# Fitting a nanobody to a Bacillus response regulator

Our target was a DNA-binding response regulator from the Bacillus cereus group, and our binder was a nanobody. Every structure and every verdict on binding that I'll describe came from computation, and none from experiment.

Here is the target: MKRSILIIEDDLDVQEYIKEILILKHYQVDAANDGVEGIIQFQKQQYDLVLLDIDLPNLDGYNICKVIRSQSNVPIIMVTALNSENDELKAFQVGIDDYIVKPFSFEILLKRVEAVLRRVNTNLPYKLIQFEEISLNPDSFVVYINGEKKKLTTKEFEMLYIFLKNPGRVLSREFLLNEVWGLDYYGDSRVIDAYVKKLRKKLNIPYIKTVTGIGYKIDSASEV

Here is the starting nanobody: QVQLVESGGGLVQAGGSLRLSCAASGNLLSINLVGWYRQTPGSQRELVATILLRRSSSAGNTNYVDSVKGRFTISGDNAKNTVYLQMSSLKPEDTAVYYCNLFDIDDNSPEPYNYWGQGTQVTVSS

In silico complex, binder last:
């Protein structure tokens, strides 16, 4: 079954460029020319990914992301000409999964899309990972707490997976950033703090622990 | 906390007109995306029209689904915190419960609020 992608972009040349690349790679692609049209289209069907320009007429990409996040944990990649540290921090605060700066190459676009849509089972045969009341299925991107399914965004899931693969080990913010966002993400490592906060809140578990000045770990023990 | 109240529904003959109102109580944020939706028994709610309002502007960007273009008009009154749906040339297939949806958005806050009204019945007799 094809993965479906929604592009929200008002520059028709950029929109067509992205659409043609993704169709060539066998994605199903819909496009919207402004943010309200994008929200309407998003509500009509489920998408596996949203590519979202920040600089849109009428309703900007930050506000579109807020609206989508109020309804869904779908992966969102922002595509923008803006590249300051403040712009990036603002974007992660509204809940994006990745950030691409224009102009971008064909290869960068595809790498980011594939990374966000990655199913863990395509690389390795995987077993259910269990830790206390947490059960994580890396093949299906599903997490259960005491048997109850929990909805996580792709980045939240990937961060939890990295923790569960390294139980008891202190993971630095830079390590987590590299493992979850990859080496060509130039963002602020403080995004890790925001995602740890989201994980703690969504899962309501006490196991993700802060090691002050060093990073984070997942551990069942009461030790620091 | 915002509450939405729809009004203006009722029974009308085909070809007639109704004006629905969606009044918001409480303090609204700077950006309001308002949609009218309708639902018949056994179906999912379907979009009818949207309006994007900014507190700093009286004019709003509007969108309509094809089945109502030219017959329905969505408009807003920021002073009254009210959005209207003027329905003309009504057809029996417009019979539904009409719901108002509001996304209340602030440029400076990461969290929007989403509100739904309780709905108002529109019945178009042939």
């Amino acid at each position: 079954m094809k993965r479906s992608i929604l592009i929200i972009e008002d520059d028709l040349d950029v929109q067509e460029y992205i659409k043609e690349i993704l169709i060539l790679k066998h994605y199903q692609v819909d496009a919207a020319n402004d943010g309200v049209e994008g929200i309407i289209q998003f509500q009509k069907q489920q998408y596996d990914l949203v590519l979202l320009d920040i600089d849109l007429p009428n309703l900007d990409g930050y506000n579109i992301c807020k609206v989508i996040r109020s309804q869904s944990n779908v992966p969102i990649i922002m595509v923008t000409a803006l590249n300051s540290e403040n712009d990036e921090l603002k974007a992660f605060q509204v809940g994006i999964d990745d950030y691409i700066v224009k102009p971008f190459s064909f290869e960068i676009l595809l790498k980011r899309v594939e990374a966000v849509l990655r199913r863990v089972n395509t690389n390795l045969p995987y077993k259910l990972i269990q830790f206390e009341e947490i059960s994580l299925n890396p093949d299906s991107f599903v997490v259960y707490i005491n048997g109850e399914k929990k909805k996580l965004t792709t980045k939240e899931f990937e961060m939890l997976y990295i923790f569960l693969k390294n139980p008891g080990r202190v993971l630095s913010r830079e390590f987590l950033l590299n493992e979850v966002w990859g080496l060509d993400y130039y963002g602020d490592s403080r995004v890790i703090d925001a995602y740890v906060k989201k994980l703690r809140k969504k899962l309501n578990i006490p196991y993700i622990k802060t090691v002050t000045g060093i990073g984070y770990k997942i551990d069942s023990a009461s030790e620091v | 906390q915002v509450q939405l109240v729809e009004s203006g529904g009722g029974l009308v003959q085909a070809g007639g007109s109704l004006r629905l109102s969606c009044a918001a109580s409480g303090n609204l944020l700077s950006i309001n995306l308002v949609g009218w939706y309708r639902q018949t028994p056994g179906s999912q709610r379907e979009l009818v029209a949207t309006i994007l309002l900014r507190r700093s502007s009286s004019a709003g960007n509007t969108n309509y689904v094809d089945s109502v273009k030219g017959r329905f008009t969505i408009s807003g009154d920021n002073a009254k915190n009210t959005v209207y749906l003027q329905m003309s040339s009504l057809k029996p297939e417009d019979t539904a419960v009409y719901y108002c949806n509001l996304f209340d958005i602030d440029d400076n806050s990461p969290e929007p609020y989403n509100y739904w009204g309780q709905g108002t019945q529109v019945t178009v007799s042939s």

I'll number residues sequentially along each chain, without an antibody numbering scheme. The site was mostly helical. One stretch of the target offered Val36, Ile39, Ile40 and Gln43, another offered Asn63, Lys66, Val67 and Gln71, and a loop added Asn58 and Leu59. Each mutant was built on the working design, meaning the best so far, and compared with it.

## CDR2 and the target's loop

Due to R54Y, the predicted interaction was essentially undisturbed. The binder's Arg54 had made a hydrogen bond to the backbone of the target's Asn58, and tyrosine made one too. That suggested the positive charge was dispensable here. With nothing gained, arginine stayed.

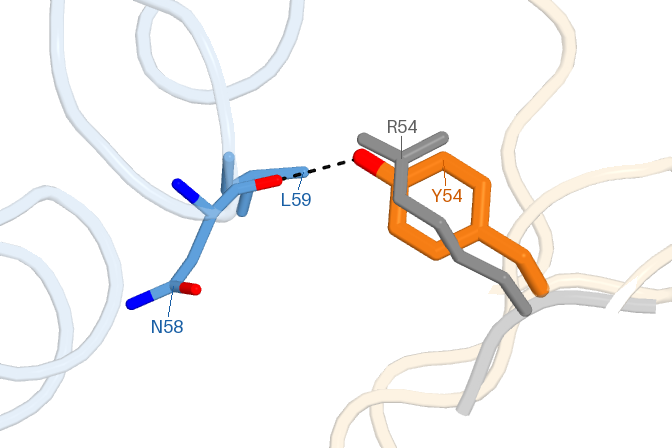
R54Y beside the target's Asn58 and Leu59, with the old side chain in gray, the new one in orange and target residues in blue. In every panel, a dashed line is a polar contact in that particular model; the description keeps to bonds found in a majority of the models.

Once L52N was introduced, the nanobody became a far weaker binder in the prediction. Its Leu52 had rested against the target's Val36, Asn58 and Leu59, whereas the mutant could not be placed with confidence. Asparagine is close to leucine in size but polar, so I inferred that this spot needed a hydrophobic side chain.

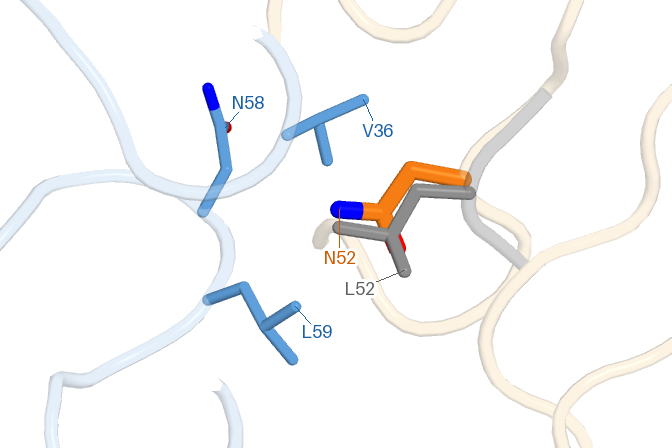
L52N laid onto the earlier design's pose, with the target's Val36, Asn58 and Leu59.

## Along CDR3

If I had to sum up the prediction for Y113D in a word, it'd be worse. The binder's Tyr113 had no consistent contact with the target, yet with aspartate there the complex had no reliable pose. The contacts didn't explain this, though the ring may have helped CDR3 hold its shape.

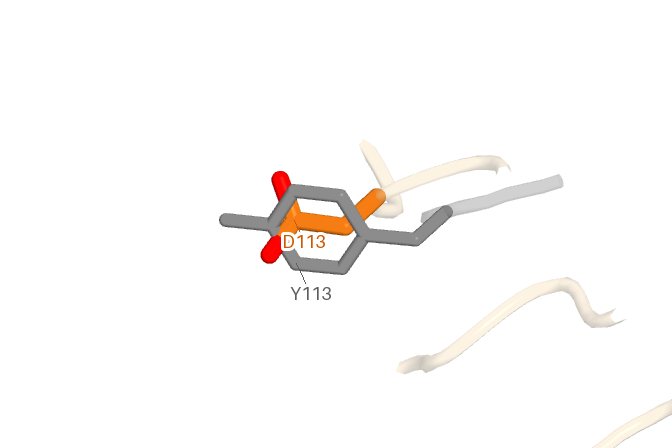
Y113D, with no target residue near enough to be drawn.

With P110N, binding was expected to stay about level with the working design. The binder's Pro110 had only grazed the target's Lys66, Gln93 and Val94. Asparagine brushed those residues and Lys198 just as lightly, as one might expect at the rim of an interface. The mutation was not kept.

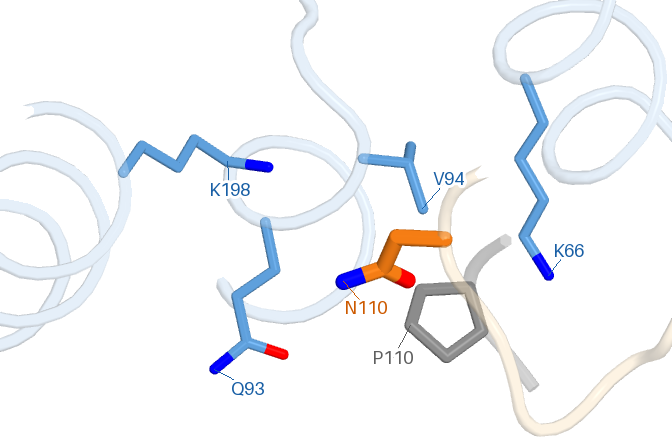
P110N with the target's Lys66, Gln93, Val94 and Lys198.

## The surface around Val36 and Ile40

Due to L33D, the modelled interaction was severely undermined. Leu33, in the binder's CDR1, had lain against the target's Val36 and Ile39, and aspartate left no trustworthy pose. Those two hydrocarbon side chains offer a carboxylate nothing to replace the water it would lose, which probably explained the drop.

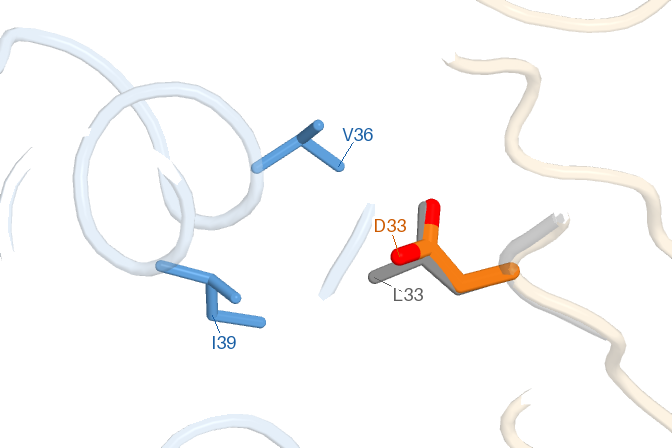
L33D laid onto the earlier design's pose, with the target's Val36 and Ile39.

Once T50K went in, the nanobody was predicted to bind more weakly. Lysine still touched the target's Ile40, as the binder's Thr50 had, and the binder's own Asn63 picked up contacts with the target's Val36 and Ile40. But the binder's Ile105 lost its hold on the target's Val67. My reading was that a long, charged side chain sat poorly on this hydrophobic surface and shifted the fit elsewhere.

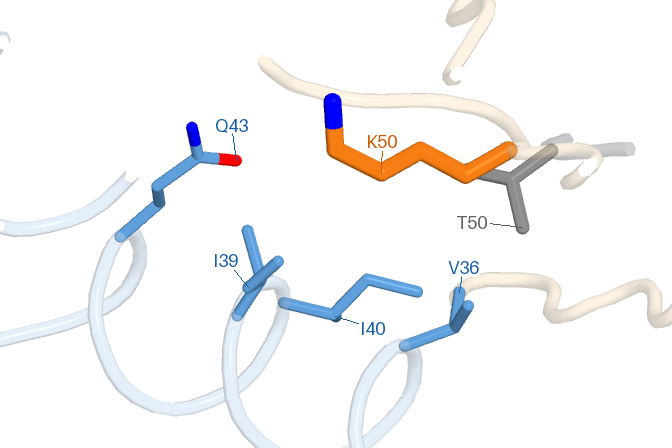
T50K with the target's Val36, Ile39, Ile40 and Gln43.

## The rim at Gln93 and Val94

In a word, the computed verdict on P110W was worse. Tryptophan pressed against the target's Gln93 and Val94, which the binder's proline had only skimmed. The extra contact did not account for the result, although such a bulky side chain may have been awkward for the loop to carry.

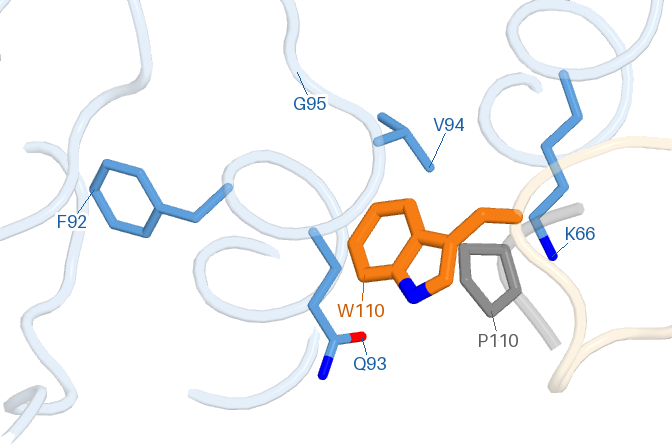
P110W with the target's Lys66, Phe92, Gln93, Val94 and Gly95.

For P110Y, binding was expected to roughly match the working design. Tyrosine also turned proline's light touch into packing on the target's Gln93 and Val94, and it added a hydrogen bond to Gln93. So this position tolerated some variety, but none of the replacements was rewarded. Proline remained.

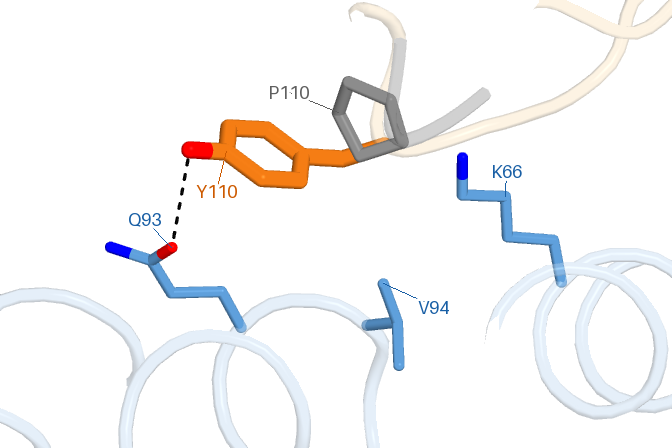
P110Y with the target's Lys66, Gln93 and Val94.

## Side chains facing the helices

Due to F103N, the predicted interaction was weakened. The ring of Phe103, in the binder's CDR3, had covered the target's Val67 and Gln71, and with asparagine no dependable pose emerged. A small amide presumably could not supply that broad nonpolar surface.

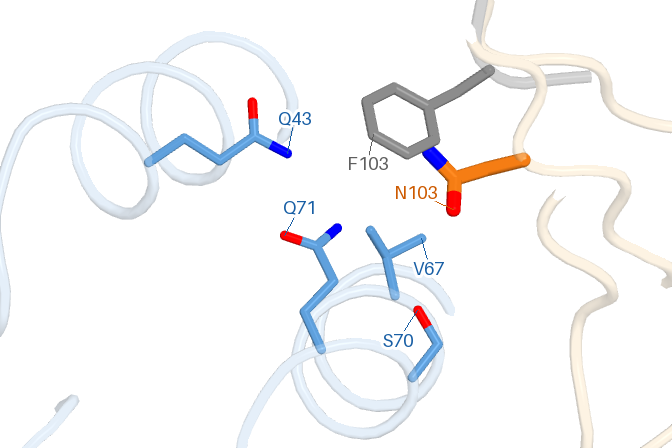
F103N with the target's Gln43, Val67, Ser70 and Gln71.

Once L33P was introduced, we had a much weaker binder by prediction. Leucine's packing on the target's Val36 and Ile39 again gave way to an uncertain pose. Proline is uncharged, but it is short and restricts the backbone. Taken with aspartate, this suggested the position needed leucine's reach as well as its hydrophobicity. The working design was still the starting sequence.

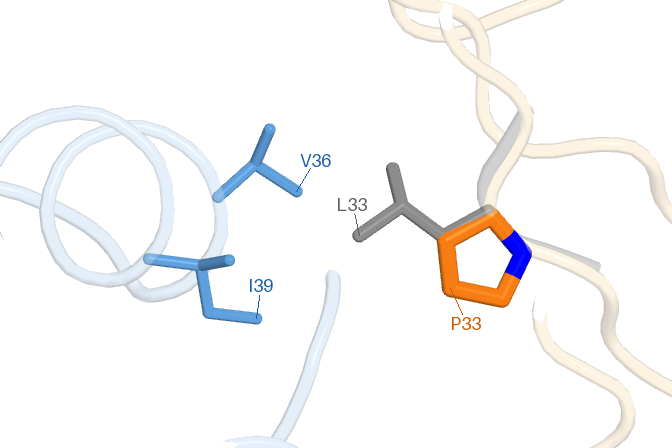
L33P laid onto the earlier design's pose, with the target's Val36 and Ile39.

## CDR3 against Lys66 and Val67

If I had to sum up P112V, I'd say far better, as computed. The binder's Pro112 had leaned on the target's Lys66, and valine kept that contact while reaching Val67 too. The added packing may have helped, and so may freeing the backbone from proline's ring. This mutant became the working design.

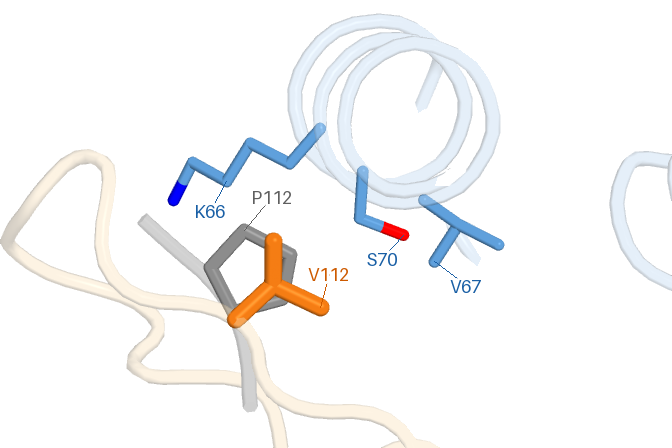
P112V with the target's Lys66, Val67 and Ser70.

With V112A, binding was expected to increase over the valine design. Alanine touched only the target's Lys66, giving up Val67, but other contacts changed around it. The binder's Phe103 reached the target's Ile39, its Asn114 met the target's Gln71, and its Asn61 exchanged packing for a hydrogen bond with the target's Asn58.

So touching Val67 from this position was not essential. More likely, removing proline and then trimming the side chain let the loop settle better. Alanine was carried forward in the working design.

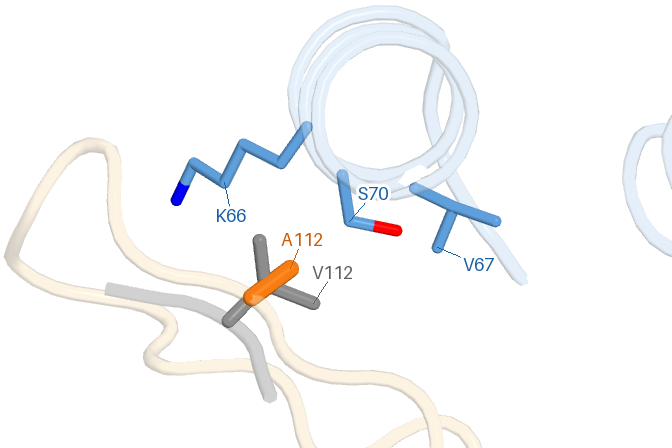
V112A with the target's Lys66, Val67 and Ser70.

Due to I105T, the modelled interaction was undermined. The binder's Ile105 had packed on the target's Asn63 and Val67, and threonine traded that for a hydrogen bond to Lys66. Although the binder's Ala112 now touched Val67, its Phe103 lost the target's Ile39 and Gln43, and its Asn114 lost Gln71. The new polar bond apparently could not make up for the lost packing.

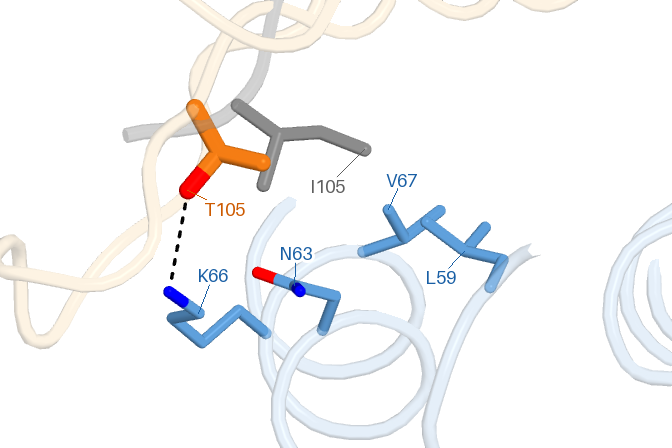
I105T with the target's Leu59, Asn63, Lys66 and Val67.

Once A112D was introduced, the nanobody became a far weaker predicted binder, with no convincing pose. You might have expected a salt bridge, since the binder's alanine sat against the target's Lys66. But lysine has a long hydrocarbon stem, and Val67 was next door. I inferred that this position faced a largely nonpolar surface, where a charge was costly.

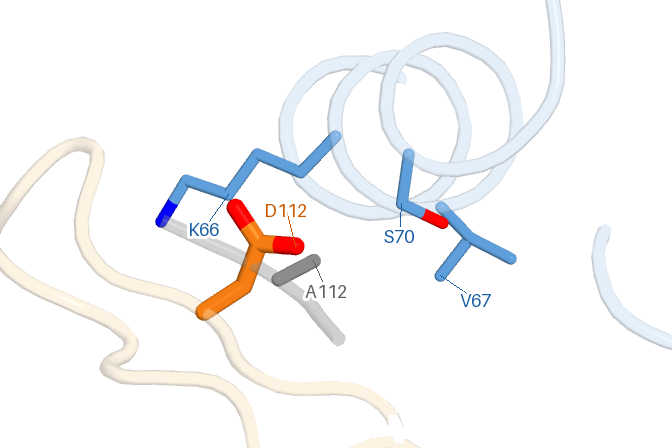
A112D with the target's Lys66, Val67 and Ser70.

My word for the I105W prediction would be worse, and by a wide margin. Tryptophan retained isoleucine's contacts with the target's Asn63 and Val67, added Leu59 and made a hydrogen bond to Asn63. Elsewhere, though, the binder's Arg54 lost its bond to the target's Asn58 backbone, its Asp107 lost its bond to the target's Asn63, and its Phe103 left Gln43. The large ring seemed to gain its contacts by displacing others, so isoleucine stayed.

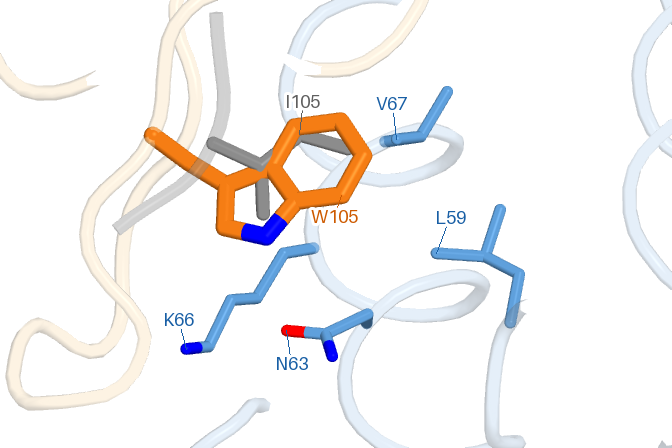
I105W with the target's Leu59, Asn63, Lys66 and Val67.

## The whole interface

The best design overall differed from the start only by P112A, reached by way of valine. It was predicted to bind far better than the starting nanobody, with moderate confidence in the modelled interface.

Here is its sequence: QVQLVESGGGLVQAGGSLRLSCAASGNLLSINLVGWYRQTPGSQRELVATILLRRSSSAGNTNYVDSVKGRFTISGDNAKNTVYLQMSSLKPEDTAVYYCNLFDIDDNSPEAYNYWGQGTQVTVSS

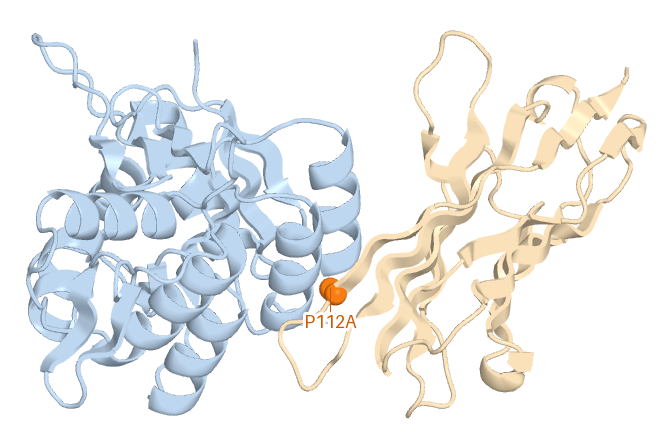
The final complex, with the target in pale blue, the binder in pale orange and the side chain that differs from the start as orange spheres.

So what did this target want? The predictions favored hydrophobic side chains of the right size: the binder's Leu33 on the target's Val36 and Ile39, Leu52 on Asn58 and Leu59, the Phe103 ring across both helices, and the medium-sized Ile105 on Asn63 and Val67. Binder position 112, against the target's Lys66, did best with a small nonpolar residue that left the backbone free.

Hydrogen bonds surrounded that packing, from the binder's Tyr37 to the target's Gln43, Arg54 and Asn61 to Asn58, Asp107 to Asn63, and the backbone of Asp106 and Ser109 to Lys66. Of these binder positions only 54 was varied, and it accepted tyrosine.

The predictions argued against aspartate at binder positions 33, 112 and 113, lysine at 50, proline at 33, small polar residues at 52, 103 and 105, and tryptophan at 105 or 110. They favored preserving the fit of the whole interface over adding contacts at any one position.